Mutating an antibody against acyl-CoA binding protein

The target is an acyl-CoA binding protein from Lautropia: MTGGYVMSSLEDAFRKAQQDVHDLSVPPGRIMQLRLYALFMQATSGNASGARPGFSDFEARSRWDAWQALSGLAREDAMSEYIAEAGRLKYRQLLGAV

The starting binder is an antibody Fv: VH: QVQLVESGGGVVRPGRSLRLSCAASGFTFFFSSMNWVRQAPGKGLEWVAYISFDGINKYYRDSVKGRFTISRDDSKNTLYLQMNSLRTEDTAVYYCAREFSEFGIHSYREKYMDVWGLGTTVTVSS VL: DIVMTQSPLSLSVTPGEPASISCRSSQSVVDSYGNNYLDWYLQKPGHSPQLLIYLASNRFSGVPDRFSGSGSGTEYTLKISRVEAEDVGVYYCMQSLEVPYTFGQGTKLEIK

Predicted starting complex, target first:
Amino acid sequence: MTGGYVMSSLEDAFRKAQQDVHDLSVPPGRIMQLRLYALFMQATSGNASGARPGFSDFEARSRWDAWQALSGLAREDAMSEYIAEAGRLKYRQLLGAV
Amino acid sequence: QVQLVESGGGVVRPGRSLRLSCAASGFTFFFSSMNWVRQAPGKGLEWVAYISFDGINKYYRDSVKGRFTISRDDSKNTLYLQMNSLRTEDTAVYYCAREFSEFGIHSYREKYMDVWGLGTTVTVSS
Amino acid sequence: DIVMTQSPLSLSVTPGEPASISCRSSQSVVDSYGNNYLDWYLQKPGHSPQLLIYLASNRFSGVPDRFSGSGSGTEYTLKISRVEAEDVGVYYCMQSLEVPYTFGQGTKLEIK
Repeated sequence: MTGGYVMSSLEDAFRKAQQDVHDLSVPPGRIMQLRLYALFMQATSGNASGARPGFSDFEARSRWDAWQALSGLAREDAMSEYIAEAGRLKYRQLLGAV
Repeated sequence: QVQLVESGGGVVRPGRSLRLSCAASGFTFFFSSMNWVRQAPGKGLEWVAYISFDGINKYYRDSVKGRFTISRDDSKNTLYLQMNSLRTEDTAVYYCAREFSEFGIHSYREKYMDVWGLGTTVTVSS
Repeated sequence: DIVMTQSPLSLSVTPGEPASISCRSSQSVVDSYGNNYLDWYLQKPGHSPQLLIYLASNRFSGVPDRFSGSGSGTEYTLKISRVEAEDVGVYYCMQSLEVPYTFGQGTKLEIK
């Protein structure tokens, strides 16, 4: 402990996964975009809170609904699912490039 | 190719409005926070506005607050800057820039503008 | 607002010689975790800005290793170990610790 700052391997993998999603050259489809958003918000902010966005702001509403659907998922589980999805997307992109 | 292309610039008189667009391609716009940065003729770079990847957080430099509105449409992969009540000091080339931002539970880390558009010119003159 | 001050504002360098550009902030650009939110950009003539260095010392992907960044707190330096013709342009430091993000005035680098 006194030898320096130690970050969890899960946190390191989650940060790497965010970089991998950032670096994707082929965007995932809308459903996967919302799923990655929801997992990210669940991992970093926990359960969705506040009022559901109004129906006239359907982009914000879609994001909030996807996030709210993950309520109760533990932050560590949300990170693990995000990492898995990012890995699958990265792998598929690499296969397409070969 | 990762690419940002601005459009909507032009020559207008003071007090008029313009709407700038920034078309994104080759990356997942849905996950990117975005900035507008401007450069007056012969001058340096000046940050104008920011919008978070989810559109919730928007920030502006003081000199444009209340006049400019940043927005995004993720279905069109497009960033916007609505510029109302334009002044001569708003004359500049306007760039959009993609921001990478990484979060950890225990630390806020890495934030930088890695992809810049080509710029669109706004001239405000009488 | 955090004011960023660059020096020199203009620099003329013989090819193959080193160059050094300093950036001073009016207040610390370091967060509570020790991250230095100080980036360096190059704007080549007729082009949009491009990222060189982020978080004071990290070279962005594809940036030659002759570019290096250092510093902490309020004082930062960009060094070019051996200047080449393609390095001409205007160099900007920028802080991204807090909004509004603010740039230095720019340093124009020319070849003698």

The site is largely helical. It includes the target's stretch from Glu11 to Asp23, the loop after it, helical residues from Gln33 to Thr44, Arg63, Met79 and the N-terminal tail. Numbering runs sequentially along each chain and follows no antibody scheme.

All structures and binding effects here are computed, and none is measured. Each variant is built from and compared with the best design so far, the incumbent. Initially this is the starting design, whose placement on the target is too uncertain to assign contacts.

Q: Does aspartate in place of heavy-chain Glu99, in CDR-H3, make the antibody a weaker predicted binder?

A: Yes, weaker. The mutation keeps the charge and shortens the side chain, but neither design docks reliably, so contacts cannot explain the loss.

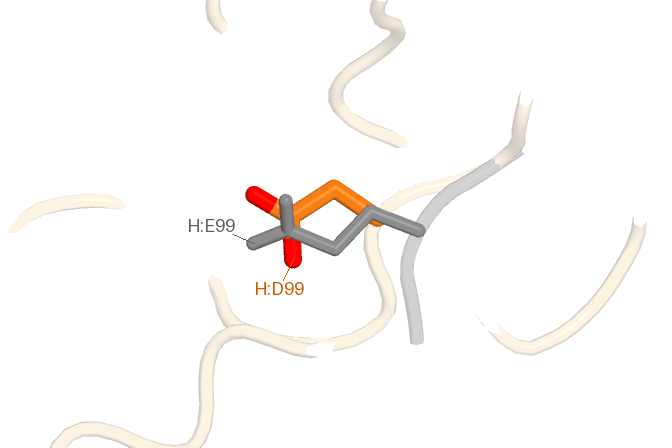
Aspartate (orange) replaces heavy-chain Glu99 (gray), with no target residue (blue in other close-ups) near enough to draw. Each close-up shows one of several predicted models, with close polar atoms joined by dashes; a bond that most other predictions lack is treated as absent in the text.

Q: Does threonine in place of heavy-chain Glu102, also in CDR-H3, improve modelled complementarity with the target?

A: Yes, predicted binding improves, and this variant becomes the incumbent. The antibody now takes a definite position, with Thr102 against the target's Gln18. A short, neutral side chain may fit there more easily than a charged one that prefers water.

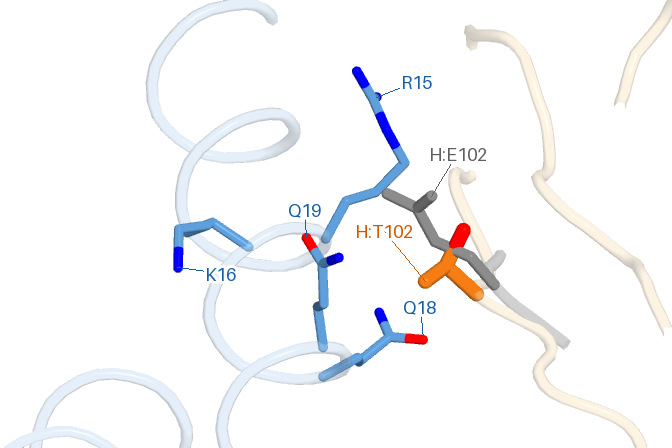
Threonine replaces heavy-chain Glu102 beside target Arg15, Lys16, Gln18 and Gln19.

Q: Heavy-chain Arg98, at the base of CDR-H3, rests on the target's His22 and hydrogen-bonds to it. Up, down, or flat: how does threonine in its place affect predicted binding?

A: Down, sharply, and the docking becomes uncertain. Threonine is probably too short to reach His22 as arginine does.

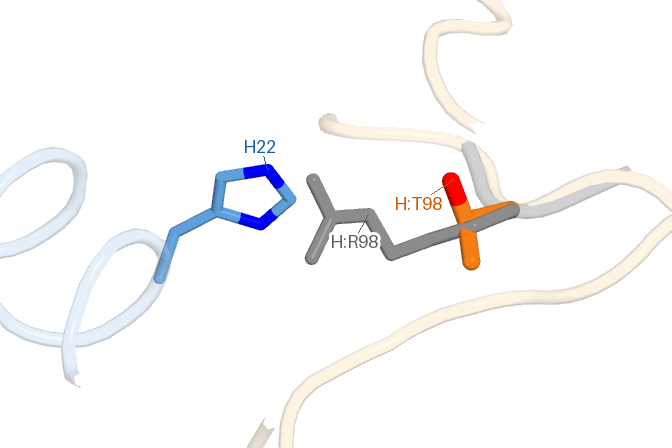
Threonine replaces heavy-chain Arg98, overlaid on the earlier pose beside target His22.

Q: Heavy-chain Thr28, in CDR-H1, lies against the target's Pro27, Pro28 and Gln33. Asparagine in its place: keep or toss?

A: Keep; predicted binding improves greatly, giving a new incumbent. Asn28 hydrogen-bonds to the target's Gln33 and Val21 backbone, forms backbone-to-backbone bonds with His22 and Leu24, and touches His22 and Pro27. Heavy-chain Arg98 also gains a salt bridge to target Asp23.

The small amide seems to suit the exposed backbone where the helix ends. That apparently outweighs the contacts that heavy-chain Phe30, Phe31 and Phe53 lose with target Leu34, Gln33 and Arg63, respectively.

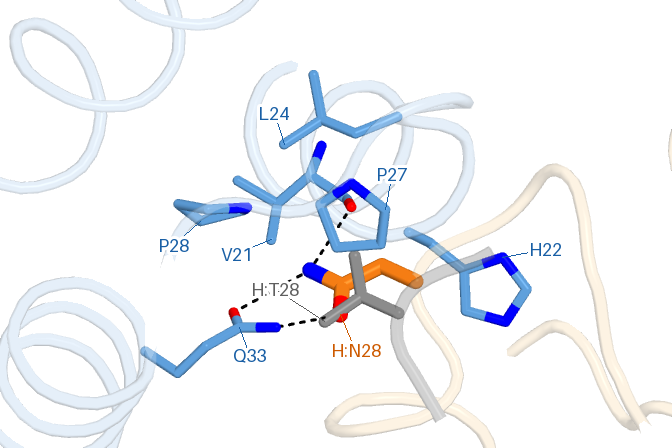
Asparagine replaces heavy-chain Thr28 among target Val21, His22, Leu24, Pro27, Pro28 and Gln33.

Q: Heavy-chain Gly26, in CDR-H1, grazes target Asp23, Leu24 and Ser25, while heavy-chain Glu99 grazes target His22. Do aspartate in place of Gly26 and arginine in place of Glu99 weaken predicted binding?

A: Yes, greatly, leaving no dependable placement. The aspartate might be repelled by target Asp23, or the charge reversal might disturb CDR-H3. Their effects cannot be separated.

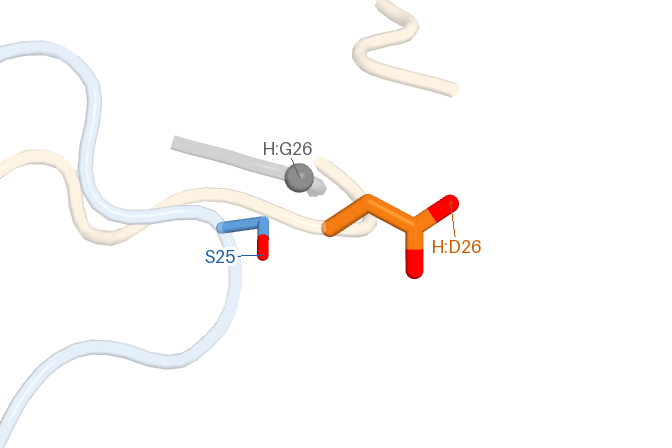
Aspartate replaces heavy-chain Gly26, overlaid on the earlier pose beside target Ser25.

Q: Heavy-chain Phe100, in CDR-H3, presses on target Gln19 and His22, while light-chain Tyr33, in CDR-L1, has no lasting target contact. Does glutamine in place of each improve modelled complementarity?

A: No, predicted binding is far worse, and the complex is poorly defined. Losing the Phe100 ring is a plausible cause, though the light-chain mutation may contribute.

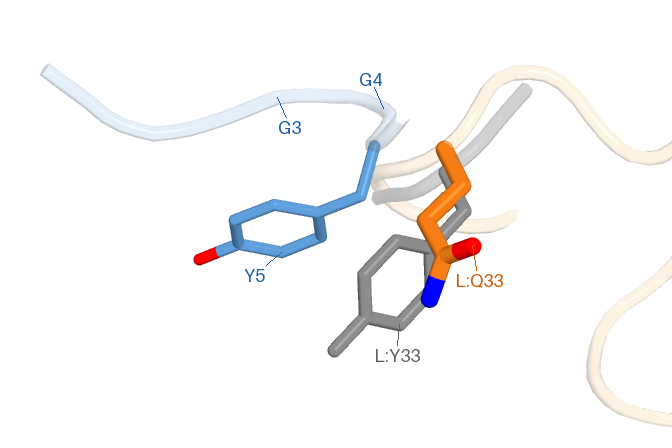
Glutamine replaces light-chain Tyr33, overlaid on the earlier pose near target Gly3, Gly4 and Tyr5.

Q: Heavy-chain Arg98 now holds both His22 and Asp23 of the target. Up, down, or flat: how does asparagine in its place affect predicted binding?

A: Down, by a lot. Asn98 only brushes His22, the antibody shifts, and heavy-chain Asn28 loses its backbone bond to target Leu24. Like threonine, asparagine lacks the reach and positive charge that this position appears to need.

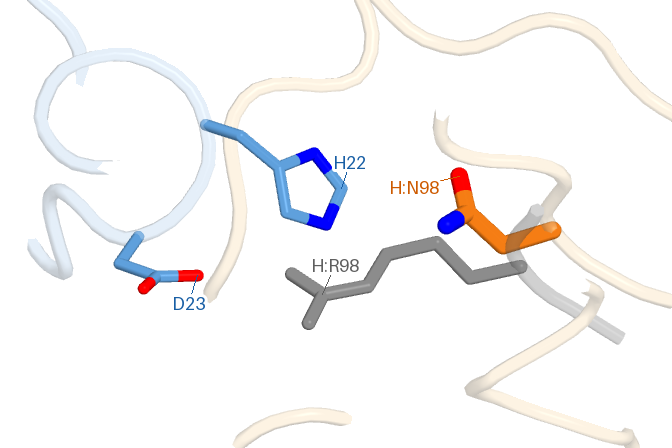
Asparagine replaces heavy-chain Arg98 near target His22 and Asp23.

Q: Heavy-chain Ile105, in CDR-H3, leans on target Met79. Leucine in its place: keep or toss?

A: Either. Predicted binding is about the same, so the incumbent stays. Leucine touches target Glu11 and Arg75 as well as Met79, a reminder that added contacts need not bring a gain.

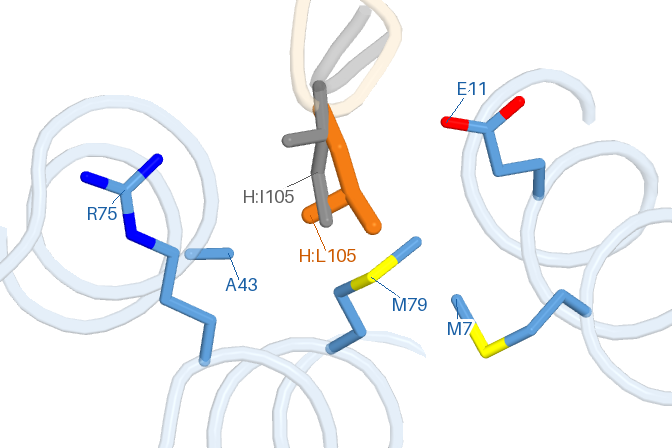
Leucine replaces heavy-chain Ile105 near target Glu11, Arg75 and Met79.

Q: Heavy-chain Ser101, in CDR-H3, just reaches target Gln18. Does arginine in its place make a weaker predicted binder?

A: No, predicted binding is essentially unchanged, and serine stays. Arginine also only skims Gln18, so its bulk and charge probably lie outside the interface.

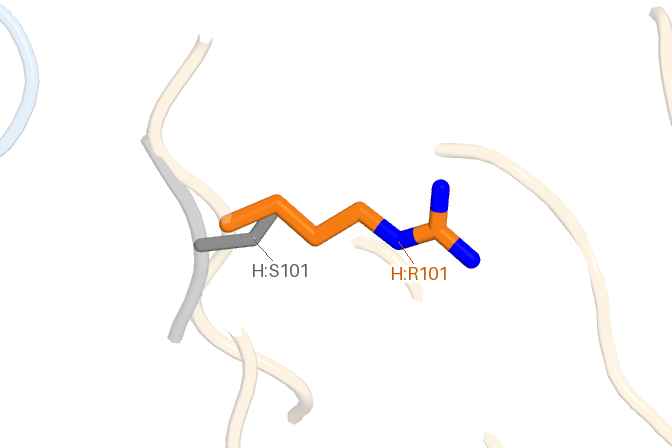
Arginine replaces heavy-chain Ser101, with no target residue near enough to draw.

Q: Heavy-chain Ser107, in CDR-H3, makes no consistent target contact. Does histidine in its place improve modelled complementarity?

A: No, predicted binding is about level, and the incumbent stands. Histidine finds no steady partner either, which likely explains the indifference.

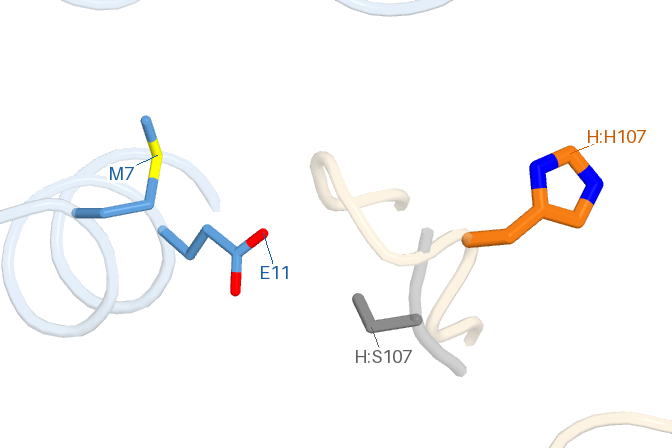
Histidine replaces heavy-chain Ser107 near target Met7 and Glu11.

Q: In CDR-H1, heavy-chain Phe30 contacts target Gln33 and Arg63, and heavy-chain Ser32 hydrogen-bonds to target His22. Up, down, or flat: how do asparagine in place of Phe30 and glutamine in place of Ser32 affect predicted binding?

A: Down, steeply, with no reliable docking. Asparagine offers less packing surface, and glutamine may be too long to reproduce serine's bond. Either or both could be responsible.

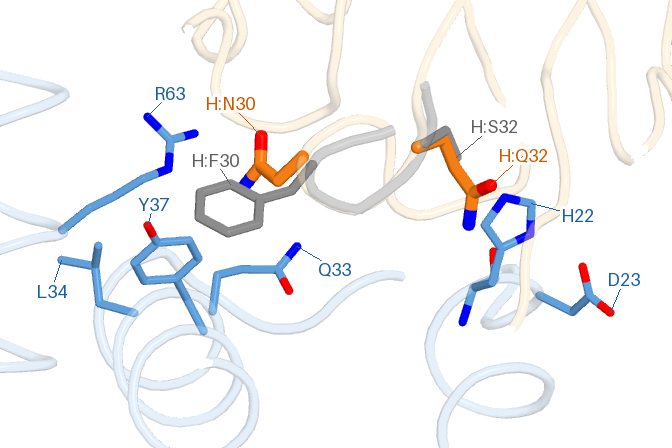
Asparagine and glutamine replace heavy-chain Phe30 and Ser32, overlaid on the earlier pose near target His22, Gln33 and Arg63.

Q: Heavy-chain Phe31, in CDR-H1, sits on target Val21, Leu36 and Tyr37, and heavy-chain Phe100 on target Gln19 and His22. Isoleucine in place of Phe31 with tyrosine in place of Phe100: keep or toss?

A: Toss; predicted binding worsens greatly, and the placement becomes doubtful. Both mutations look mild, but branched isoleucine may fill the hydrophobic patch poorly, and tyrosine's hydroxyl may lack room. Neither is tested alone.

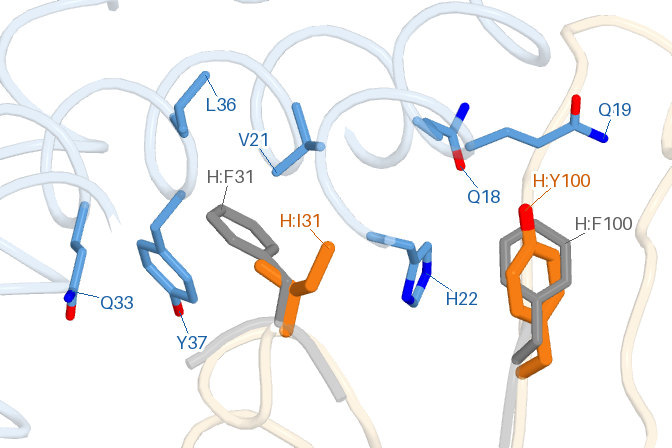
Isoleucine and tyrosine replace heavy-chain Phe31 and Phe100 near target Gln19, Val21, His22, Leu36 and Tyr37.

Q: Does leucine in place of heavy-chain Phe100, the ring against target Gln19 and His22, make a weaker predicted binder?

A: Yes, weaker. Leucine keeps the His22 contact but loses Gln19, and a new hydrogen bond from heavy-chain Thr102 to target Arg15 does not compensate. This single mutation suggests that phenylalanine helps by spanning both residues.

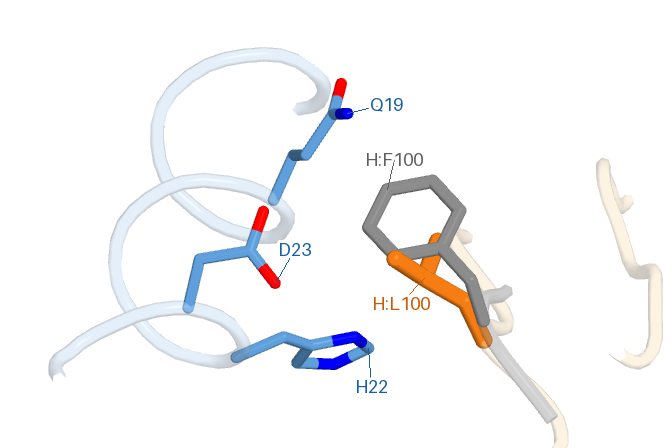
Leucine replaces heavy-chain Phe100 near target Gln19, His22 and Asp23.

Q: Heavy-chain Arg98 and Phe100 together cover target Gln19, His22 and Asp23. Do histidine in place of Arg98 and threonine in place of Phe100 improve modelled complementarity?

A: No, predicted binding is much worse, and no clear pose emerges. Both side chains shrink, probably giving up much of the hold around His22. This agrees with the single mutations at these positions.

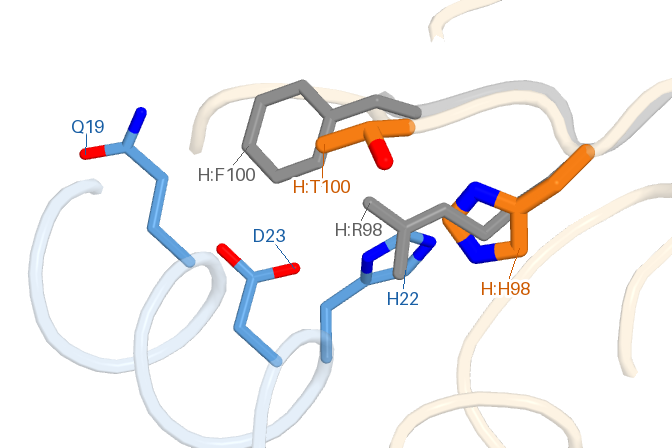
Histidine and threonine replace heavy-chain Arg98 and Phe100, overlaid on the earlier pose near target Gln19, His22 and Asp23.

Q: Heavy-chain Ser101 grazes target Gln18, and heavy-chain Thr102 rests against it. Up, down, or flat: how do glutamate in place of Ser101 and tyrosine in place of Thr102 affect predicted binding?

A: Up, and both mutations join the incumbent. Glu101 still hardly meets Gln18, whereas Tyr102 spreads over target Met7, Phe14, Arg15 and Gln18. Heavy-chain Tyr108 gains contact with target Tyr5, and heavy-chain Tyr112 a hydrogen bond to target Gln19. The ring's broader packing is a plausible explanation, but neither mutation is isolated, so the credit belongs to the pair.

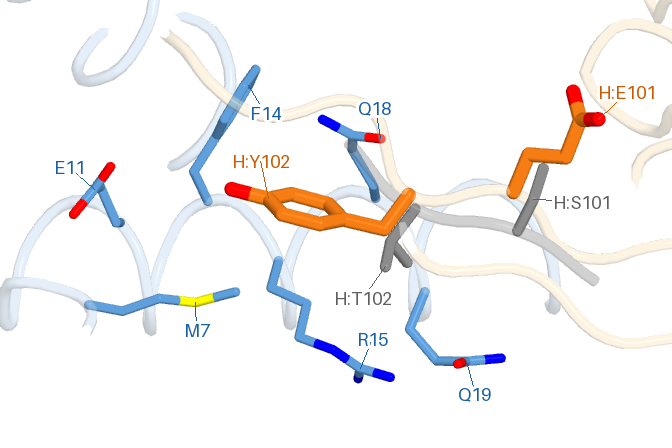
Glutamate and tyrosine replace heavy-chain Ser101 and Thr102 near target Met7, Phe14, Arg15 and Gln18.

Q: Heavy-chain Asn28 hydrogen-bonds with target Val21, His22, Leu24 and Gln33, and touches Pro27. Phenylalanine in its place: keep or toss?

A: Toss; predicted binding falls a long way. The ring contacts target Val21, Leu24, Pro27, Pro28, Gln33 and Leu36, but of the hydrogen bonds only the backbone link to Leu24 survives. Heavy-chain Ser32 and Asp54 also lose their contacts with target His22 and Arg63, respectively, despite gains elsewhere such as heavy-chain Phe31 reaching target Phe40. Extra packing apparently cannot replace the polar network.

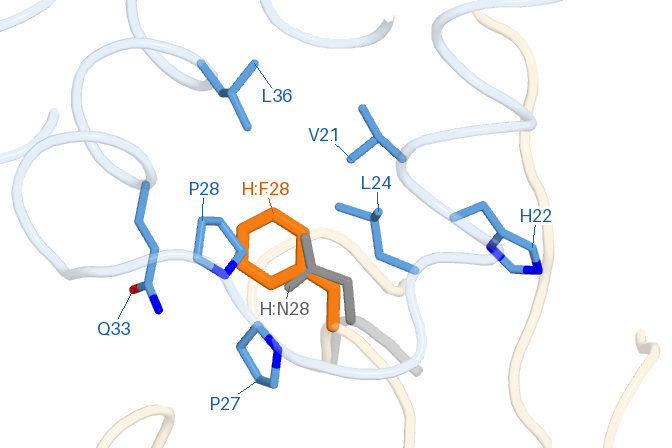
Phenylalanine replaces heavy-chain Asn28 among target Val21, His22, Leu24, Pro27, Gln33 and Leu36.

The best design of the series carries heavy-chain Asn28, Glu101 and Tyr102. It has a confidently modelled interface and is predicted to bind far better than the start.

Its sequence is: VH: QVQLVESGGGVVRPGRSLRLSCAASGFNFFFSSMNWVRQAPGKGLEWVAYISFDGINKYYRDSVKGRFTISRDDSKNTLYLQMNSLRTEDTAVYYCAREFEYFGIHSYREKYMDVWGLGTTVTVSS VL: DIVMTQSPLSLSVTPGEPASISCRSSQSVVDSYGNNYLDWYLQKPGHSPQLLIYLASNRFSGVPDRFSGSGSGTEYTLKISRVEAEDVGVYYCMQSLEVPYTFGQGTKLEIK

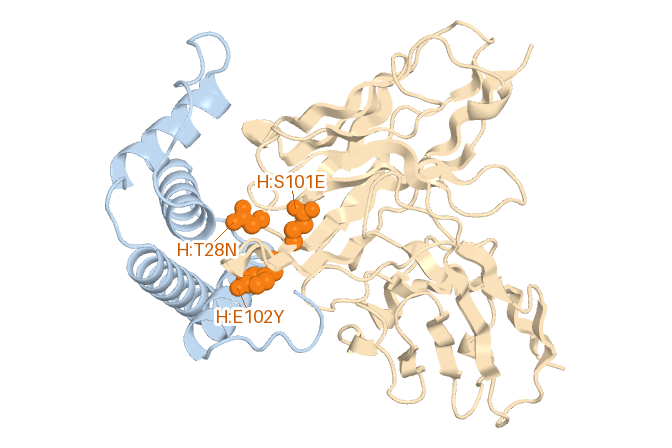
The whole final complex shows the target in pale blue, the antibody in pale orange and the side chains that differ from the start as orange spheres.

The predictions favor a binder that surrounds the target's His22 and the helix end beside it. On the heavy chain, that means a small hydrogen-bonding amide at 28, a long, positive arginine at 98 to reach target His22 and Asp23, and phenylalanine at 100 to span target Gln19 and His22.

They also favor heavy-chain tyrosine at 102, lying over target Met7, Phe14, Arg15 and Gln18, together with glutamate at 101. Heavy-chain Phe30 and Phe31 supply further aromatic packing, and Ser32 a short polar link to target His22. The evidence for these choices comes from paired mutations, so it is less specific.

Heavy-chain positions 101, 105 and 107 tolerate the single mutations tried, without predicted gain. What the predictions discourage is shortening or neutralizing heavy-chain Arg98, removing the ring at 100, trading the hydrogen bonds at 28 for hydrophobic bulk, and assuming that a residue with little target contact, such as heavy-chain Glu99, is free to change.